The target is the bacterial protein Pathogenicity locus: MYHKDFQRIPGVGKSIARDLWDLGYRSTSDLRCQDPEDMYARLCLIRGGRLDRCLLYVFRCAVYFASETAHDPDLLKWWNWKD

The starting antibody Fv, numbered sequentially along each chain, is: VH: QVQLQESGPGLVKPSETLSLTCTVSGGSLSTDPYVFGWIRQPPGKGLEWIGSIYPGDITNYNPSLKSRVTISVDTSKNQFSLKMNSMTAADTAVYYCARALDDEGGFFGGILDFFIAYWGQGTLVTVSS VL: QSALTQPPSVSGAPGQRVAISCTGSSANIGADNDVHWYQQLPRTAPKLLIYGNSKRASGVPDRFSGSQSGTSASLVITGLQPEDEADYFCQSADDRLRSIVFGTGTKVTVL

The two are predicted to dock like this:
């Protein structure tokens, strides 16, 4: 149940919603102004190893989503946040 | 309707590189948010995911195969391909190309939370000296 | 290395109900990752049967149903028909393995 709010974020399904919960977030608004690089690094520590870099791209997209009230549709596609 | 067709050699010698191509018809690789991939099935056995390619040439591979697998796309030919190095007898299988969809309008939430909506016919690859 | 375990075979007479279990763990089905099901008729490619735990693919009869609870999923076939004789595979994502995983496969025999 606590994963449902996060799953409204484009590119965030059940697995990544759990990742956000484990990082200490409880709602989409908690992602405002967060640092995606820090989120990725902290999650790697929690999971005990290096995670797929696609997850960082999803975090960049998620922080953008939560930080803006109006969104560019192309920036809601997590693959467009690739380095 | 989207259709997928594998092509490539049916016989590969041990230690050589497998190269397979999947031709996509009824859809475009250059504009769509869907995911393509490769899955294999040893004769009489189960299915194993090899890897997938997302929009933007982003790839994700089965970690047990990652060191010897490359998946790529040629949008001008509407094709994607598999290369697998250092083939052994254990790699003998039917190889399927695949198109994946998700339940969320092509955003592929969870990265690996997708289903295989379309399968190619499969091509048997035998690794034999 | 099988993250999703299925019975090797199940059987039933025409018209009967059979159920196929797909047993996983907290790393896959128990992590609330969706379960998908494929039917593979003899000497053919698999085809999508059920996705998102319980949604039927286009053209799949309503005698096929899927469900998920805890760390397991189930595919149920009611009104078993001779053409249902096939291999059935479940699929999910495994968060620990960082991989798509398929079940071990179940052969359904119609008696």

All structures and binding effects here are model predictions, so experiments might show something different.

Problem: On the binder's heavy chain, H:Phe107 rests against target Pro10 and Leu76 and makes a backbone hydrogen bond to Trp78 (target residues carry no prefix). On the light chain, L:Arg98 touches Leu51, near the similarly charged Arg47. What does H:Phe107Tyr + L:Arg98Thr do to affinity?

Solution: It lowers predicted affinity, so the starting design remains the reference. The variant cannot be placed reliably on the target, and neither mutation can be singled out.

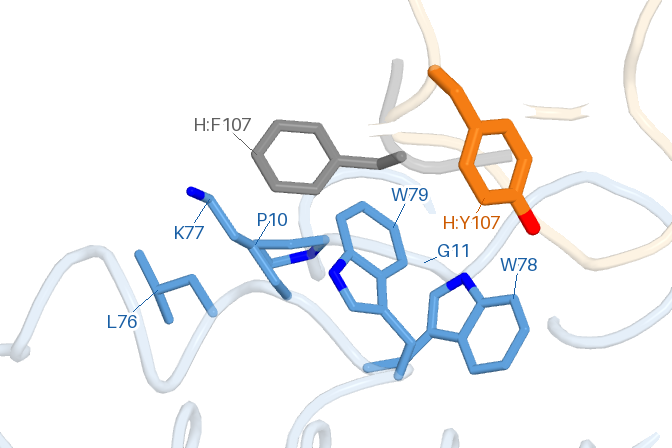
H:Phe107Tyr is overlaid on the reference pose, old side chain gray and new orange, with target residues including Pro10, Leu76 and Trp78 in blue. Only one of the repeated predictions is pictured each time, with dashes for its possible hydrogen bonds; the description keeps to bonds found in a majority of the models.

Problem: H:Pro33 lies against Trp79, while H:Asp57 grazes Lys82. Does H:Pro33Gly + H:Asp57Tyr make the binder less effective?

Solution: Yes, far less effective in the prediction, with no dependable pose. Losing the proline ring beside Trp79 may matter, as may the added tyrosine bulk.

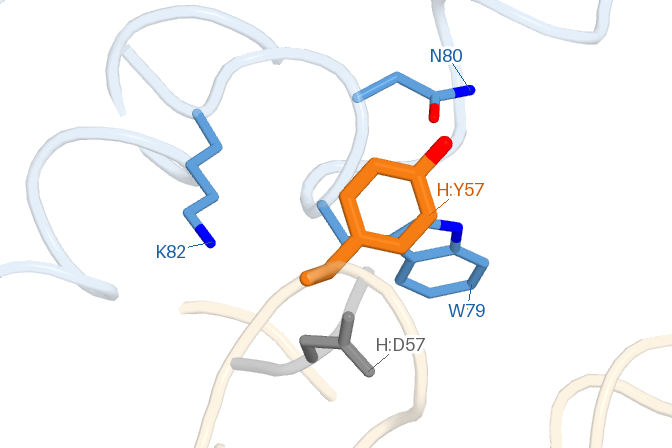
H:Asp57Tyr is overlaid on the reference pose near Trp79, Asn80 and Lys82.

Problem: H:Ile111 contacts Cys54 and Trp78, and L:Arg98 contacts Leu51. Does H:Ile111Ala + L:Arg98Lys strengthen the binder's hold?

Solution: No, predicted binding gets much weaker, and the pose is uncertain. Alanine may leave a hydrophobic gap, although the lysine could also contribute.

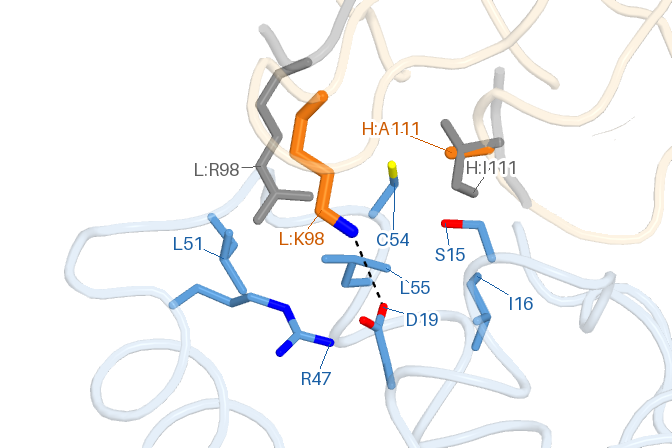
H:Ile111Ala + L:Arg98Lys is shown with Ile16, Asp19, Arg47, Leu51 and Cys54.

Problem: H:Tyr54 sits against Trp78, and H:Pro55 against Trp79. Should we worry about H:Tyr54Ile + H:Pro55Phe?

Solution: Yes, binding is predicted to worsen. No trustworthy pose emerges, but both replacements are hydrophobic, which suggests the tryptophans need a particular shape as well.

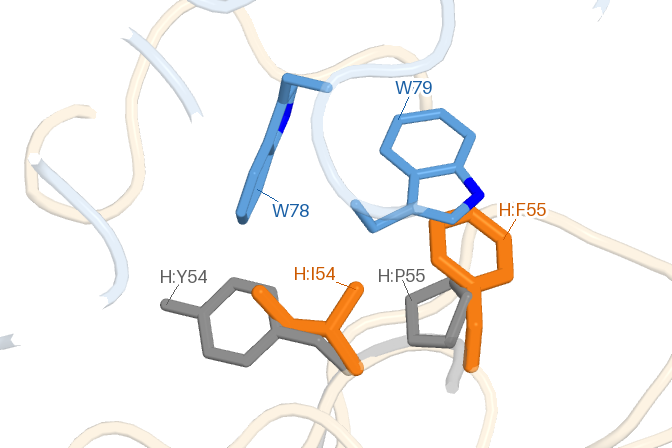
H:Tyr54Ile + H:Pro55Phe is shown beside Trp78 and Trp79.

Problem: H:Phe108 brushes Trp78, while L:Asp95 hydrogen-bonds to Ser15 and forms a salt bridge with Arg18. How does H:Phe108Met + L:Asp95Ser bind compared with the reference?

Solution: It is predicted to bind about equally and is not kept. The methionine meets Pro10 and bonds backbone to backbone with Gly11, while the serine loses the salt bridge and only skims Ser15. Other contacts shift too, so gains and losses may cancel.

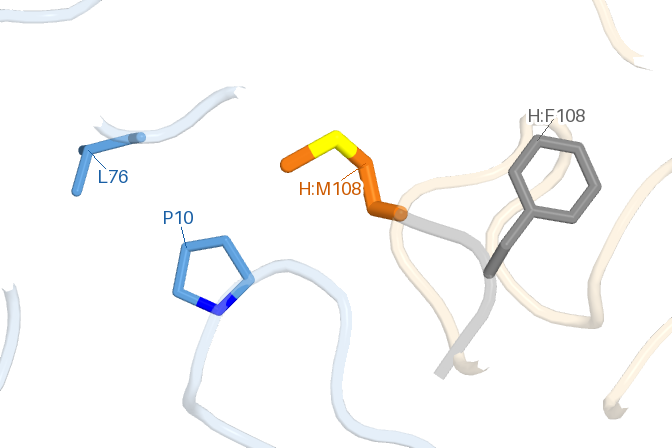
H:Phe108Met is shown near Pro10 and Leu76, with the reference overlaid on the new pose.

Problem: H:Ile58 nestles among Tyr57, Trp78, Trp79 and Lys82, and H:Asn60 just reaches Asp52. What does H:Ile58Leu + H:Asn60Lys do to affinity?

Solution: It leaves computed affinity about unchanged, and the reference stands. Leucine keeps the same neighbours, while lysine touches Cys54 and forms a salt bridge with Asp52. The cost of stripping water from those charges may offset their attraction.

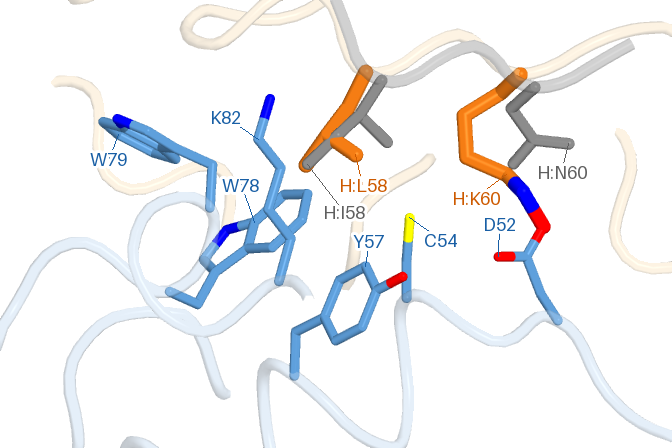
H:Ile58Leu + H:Asn60Lys is shown with Asp52, Cys54, Tyr57 and Trp78.

Problem: H:Phe107 contacts Pro10, Leu76 and Trp78, whereas L:Ala93 has no lasting target contact. Does H:Phe107Val + L:Ala93Ser make the binder less effective?

Solution: No, it is modelled as about equally effective, and is not adopted. Valine settles against Trp79, and the serine stays out of contact. An aromatic ring seems dispensable at H:107.

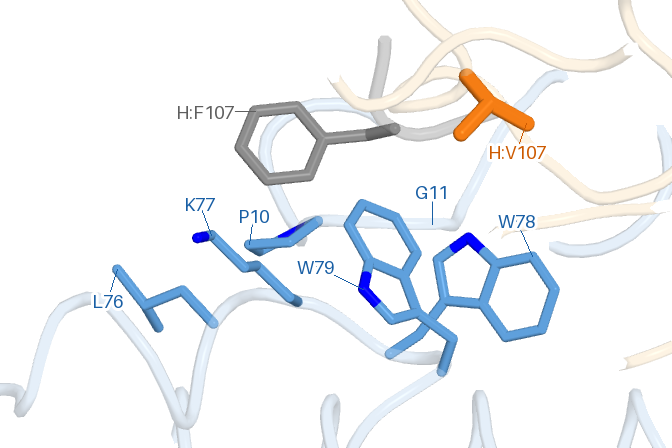
H:Phe107Val is shown with Pro10, Leu76, Trp78 and Trp79.

Problem: L:Asp32 leans on Lys14, and H:Phe107 still lies against Pro10 and Leu76. Does H:Phe107Val + L:Asp32Gly strengthen the hold?

Solution: No, predicted binding stays roughly level, and the reference is retained. Valine now only grazes Pro10 and Gly11, and glycine hardly reaches Lys14. Neither original side chain appears essential, though a new contact between H:Ile58 and Cys54 may compensate.

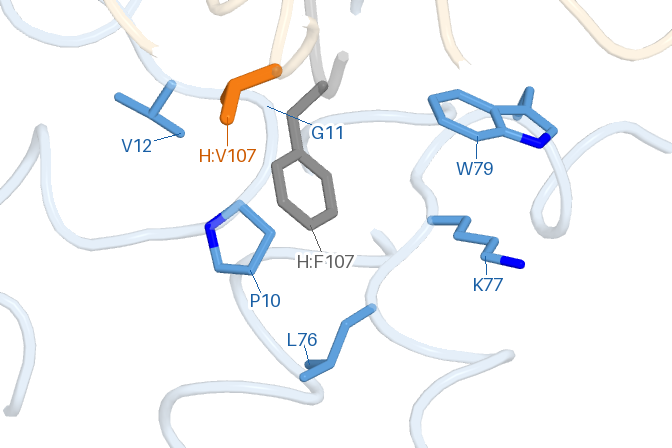
H:Phe107Val is shown with Pro10, Gly11, Val12 and Leu76.

Problem: H:Tyr54 touches Trp78, and L:Arg98 touches Leu51. Is H:Tyr54His + L:Arg98Lys cause for concern?

Solution: Yes, binding is predicted to worsen sharply, with no reliable pose. The smaller, more polar histidine may cover Trp78 poorly, or lysine may be an inadequate substitute for arginine despite matching its charge.

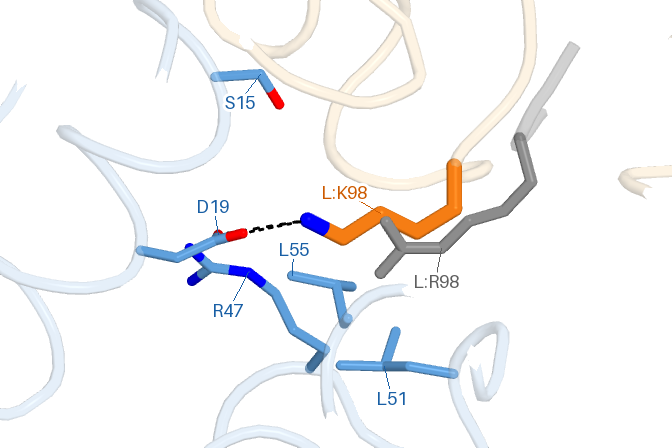
L:Arg98Lys is shown near Asp19, Arg47 and Leu51.

Problem: H:Tyr54 and H:Ile58 both press against Trp78. How does H:Tyr54Val + H:Ile58Leu compare with the reference?

Solution: It is expected to bind far more weakly, and its placement is unresolved. Because H:Ile58Leu is tolerated in another pairing, suspicion falls on losing the tyrosine, whose broad ring probably suits tryptophan.

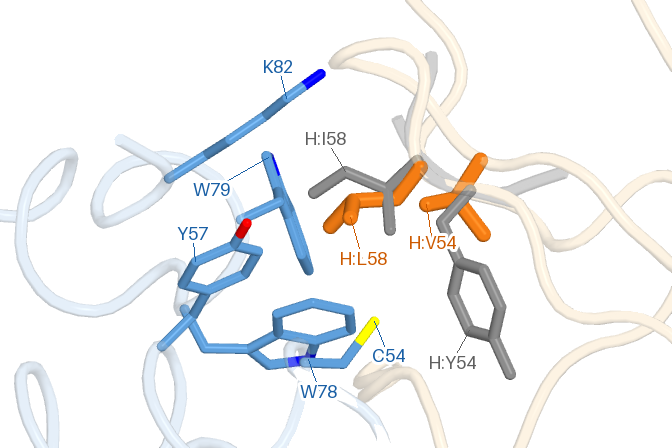
H:Tyr54Val + H:Ile58Leu is overlaid on the reference pose beside Tyr57, Trp78 and Trp79.

Problem: H:Asn60 barely reaches Asp52, and H:Asp113 skims Lys14 and Ser15. What does H:Asn60Leu + H:Asp113Glu do to affinity?

Solution: It raises predicted affinity greatly, and this variant becomes the reference. Leucine fits against Asp52 and Cys54, and glutamate hydrogen-bonds to the Ser15 backbone, although H:Ile111 loses touch with Trp78. Added nonpolar contact and the acid's longer reach could each help.

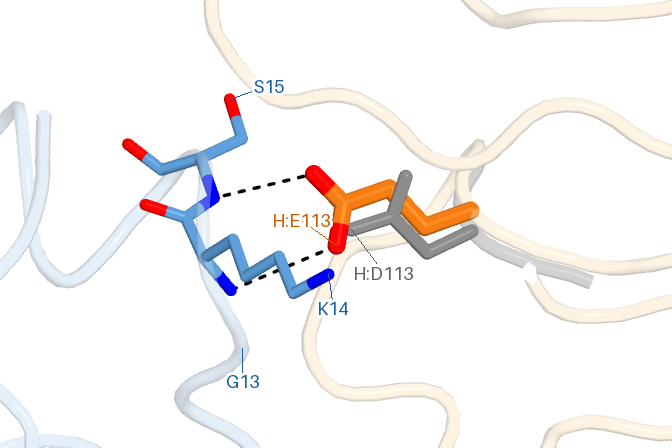
H:Asp113Glu is shown with Gly13, Lys14 and Ser15.

Problem: H:Leu112 makes no persistent target contact, and L:Asn33 brushes Ser15. Does H:Leu112Phe + L:Asn33Glu make the binder less effective?

Solution: No, it is predicted to be more effective, and both mutations carry forward. Glutamate hydrogen-bonds to the Ser15 backbone, while phenylalanine lightly touches that residue. Ser15 lies near the start of a helix, where free backbone NH groups often welcome an acid, which may explain part of the gain.

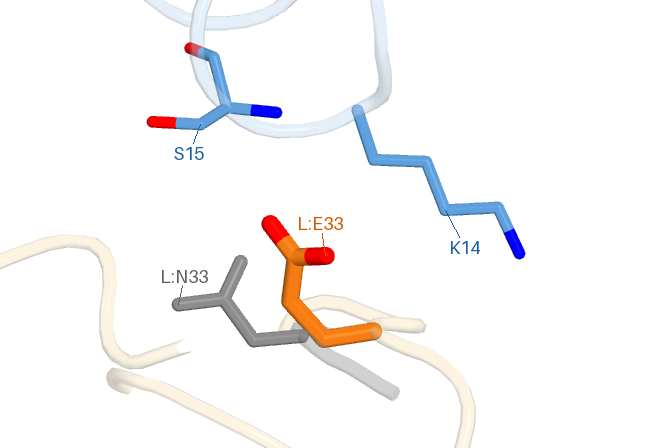
L:Asn33Glu is shown beside Lys14 and Ser15.

Problem: H:Phe36 has no regular target partner, while L:Asp32 now holds Lys14 through a salt bridge and a backbone hydrogen bond. Does H:Phe36Leu + L:Asp32Gly strengthen binding?

Solution: No, computed binding stays about where it is, so neither mutation is kept. Leucine makes no steady contact, and glycine only grazes Lys14. Nearby acids such as L:Asp34 may suffice for that lysine.

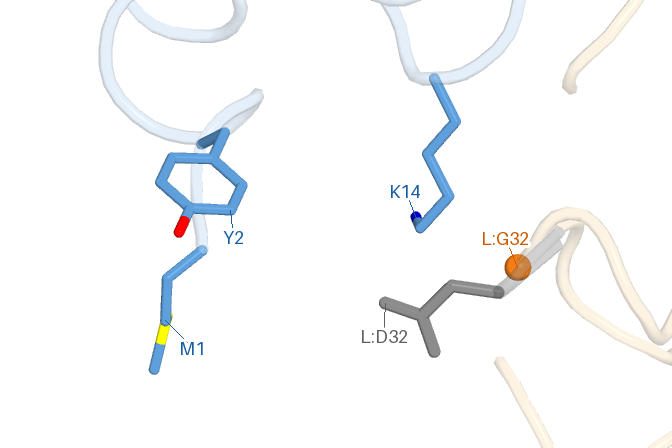
L:Asp32Gly is shown with Met1, Tyr2 and Lys14.

Problem: Neither H:Ala100 nor L:Ile100 consistently touches the target. Should we worry about H:Ala100Leu + L:Ile100Lys?

Solution: No, it is predicted to enhance binding, and becomes the reference. Neither new residue makes steady contact, but framework H:Lys66 gains a salt bridge with Asp52, H:Phe107 trades Leu76 for Trp79, and H:Phe108 reaches Lys77. The effect is presumably indirect, perhaps through loop positioning.

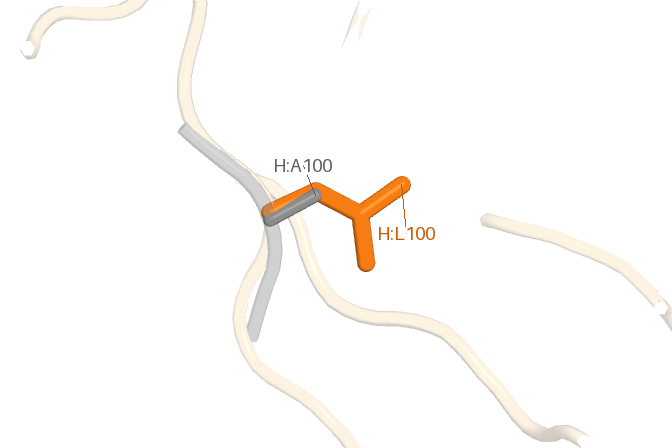
H:Ala100Leu is shown with no target residue close enough to draw.

Problem: H:Gly110 skims Gly11, Val12 and Gly13. H:Ile111 now bonds backbone to backbone with Gly11 and fits among Ile16, Val58 and Trp78. How does H:Gly110Met + H:Ile111Trp compare with the reference?

Solution: It binds far more weakly in the model. Methionine reaches Ile16, and tryptophan meets Ile16, Cys54, Leu55 and Val58, but the Gly11 bond and Trp78 contact at H:111 disappear. The extra bulk probably displaces a closely fitted loop.

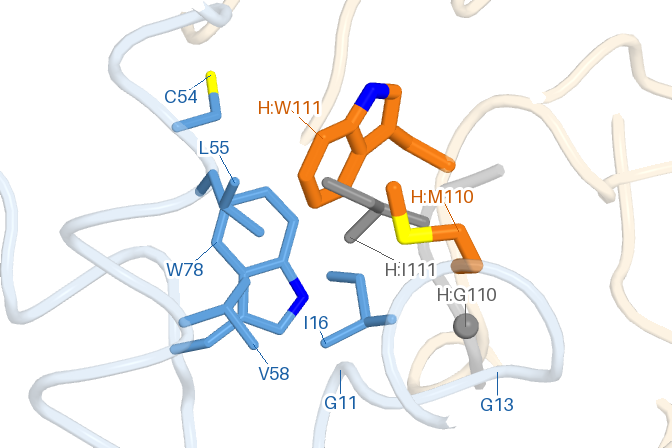
H:Gly110Met + H:Ile111Trp is shown with Gly11, Ile16, Cys54, Val58 and Trp78.

Problem: H:Phe112 now rests on Ser15 and Ile16, and L:Glu33 bonds to the Ser15 backbone. What does H:Phe112Ile + L:Glu33Asn do to affinity?

Solution: It lowers predicted affinity greatly. Isoleucine keeps Ser15 but loses Ile16, and asparagine bonds to Arg18 instead of Ser15. H:Leu60 and H:Phe108 also shed contacts. This suggests again that the ring, the acid or both matter here.

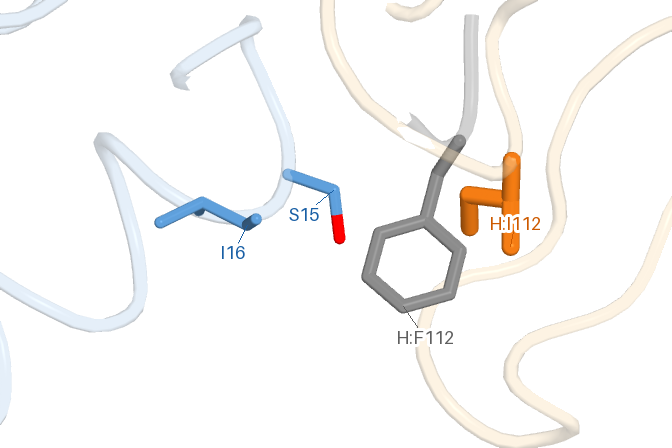
H:Phe112Ile is shown beside Ser15 and Ile16.

The best design overall, predicted to bind far better than the start, carries H:Asn60Leu + H:Ala100Leu + H:Leu112Phe + H:Asp113Glu + L:Asn33Glu + L:Ile100Lys: VH: QVQLQESGPGLVKPSETLSLTCTVSGGSLSTDPYVFGWIRQPPGKGLEWIGSIYPGDITLYNPSLKSRVTISVDTSKNQFSLKMNSMTAADTAVYYCARLLDDEGGFFGGIFEFFIAYWGQGTLVTVSS VL: QSALTQPPSVSGAPGQRVAISCTGSSANIGADEDVHWYQQLPRTAPKLLIYGNSKRASGVPDRFSGSQSGTSASLVITGLQPEDEADYFCQSADDRLRSKVFGTGTKVTVL

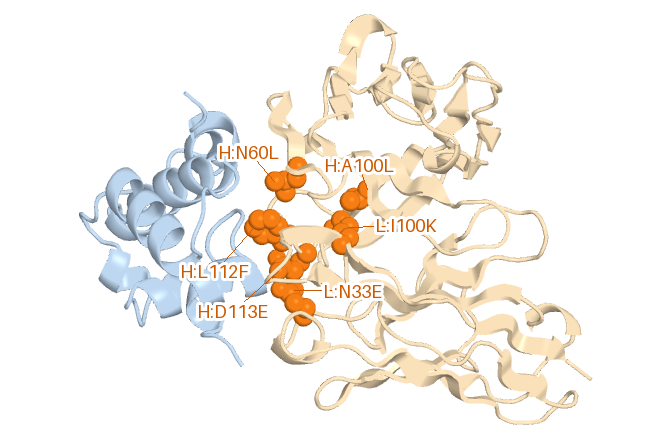
The final complex shows the target in pale blue and the binder in pale orange, with side chains that differ from the start as orange spheres.

What, then, does this target want? Around Trp78 and Trp79, the predictions favor closely fitted rings and hydrophobic side chains: H:Pro33, H:Tyr54, H:Pro55, and isoleucine or leucine at H:58. They favor a medium-sized H:Ile111 among Ile16, Val58 and Trp78, flanked by small H:Gly110 and aromatic H:Phe112, with H:Leu60 against Cys54.

At Lys14 and Ser15, they favor acids long enough to reach the backbone, H:Glu113 and L:Glu33, with L:Asp34 pairing with the lysine. H:Leu100 and L:Lys100 may support the interface indirectly, while H:Phe107 and L:Asp32 appear able to accept smaller residues.

The predictions argue against replacing H:Tyr54 or L:Arg98, which ends up paired with Asp19, and against removing the prolines beside Trp79 or greatly changing the size of H:Ile111. Because the mutations all come in pairs, each single-position preference remains an inference.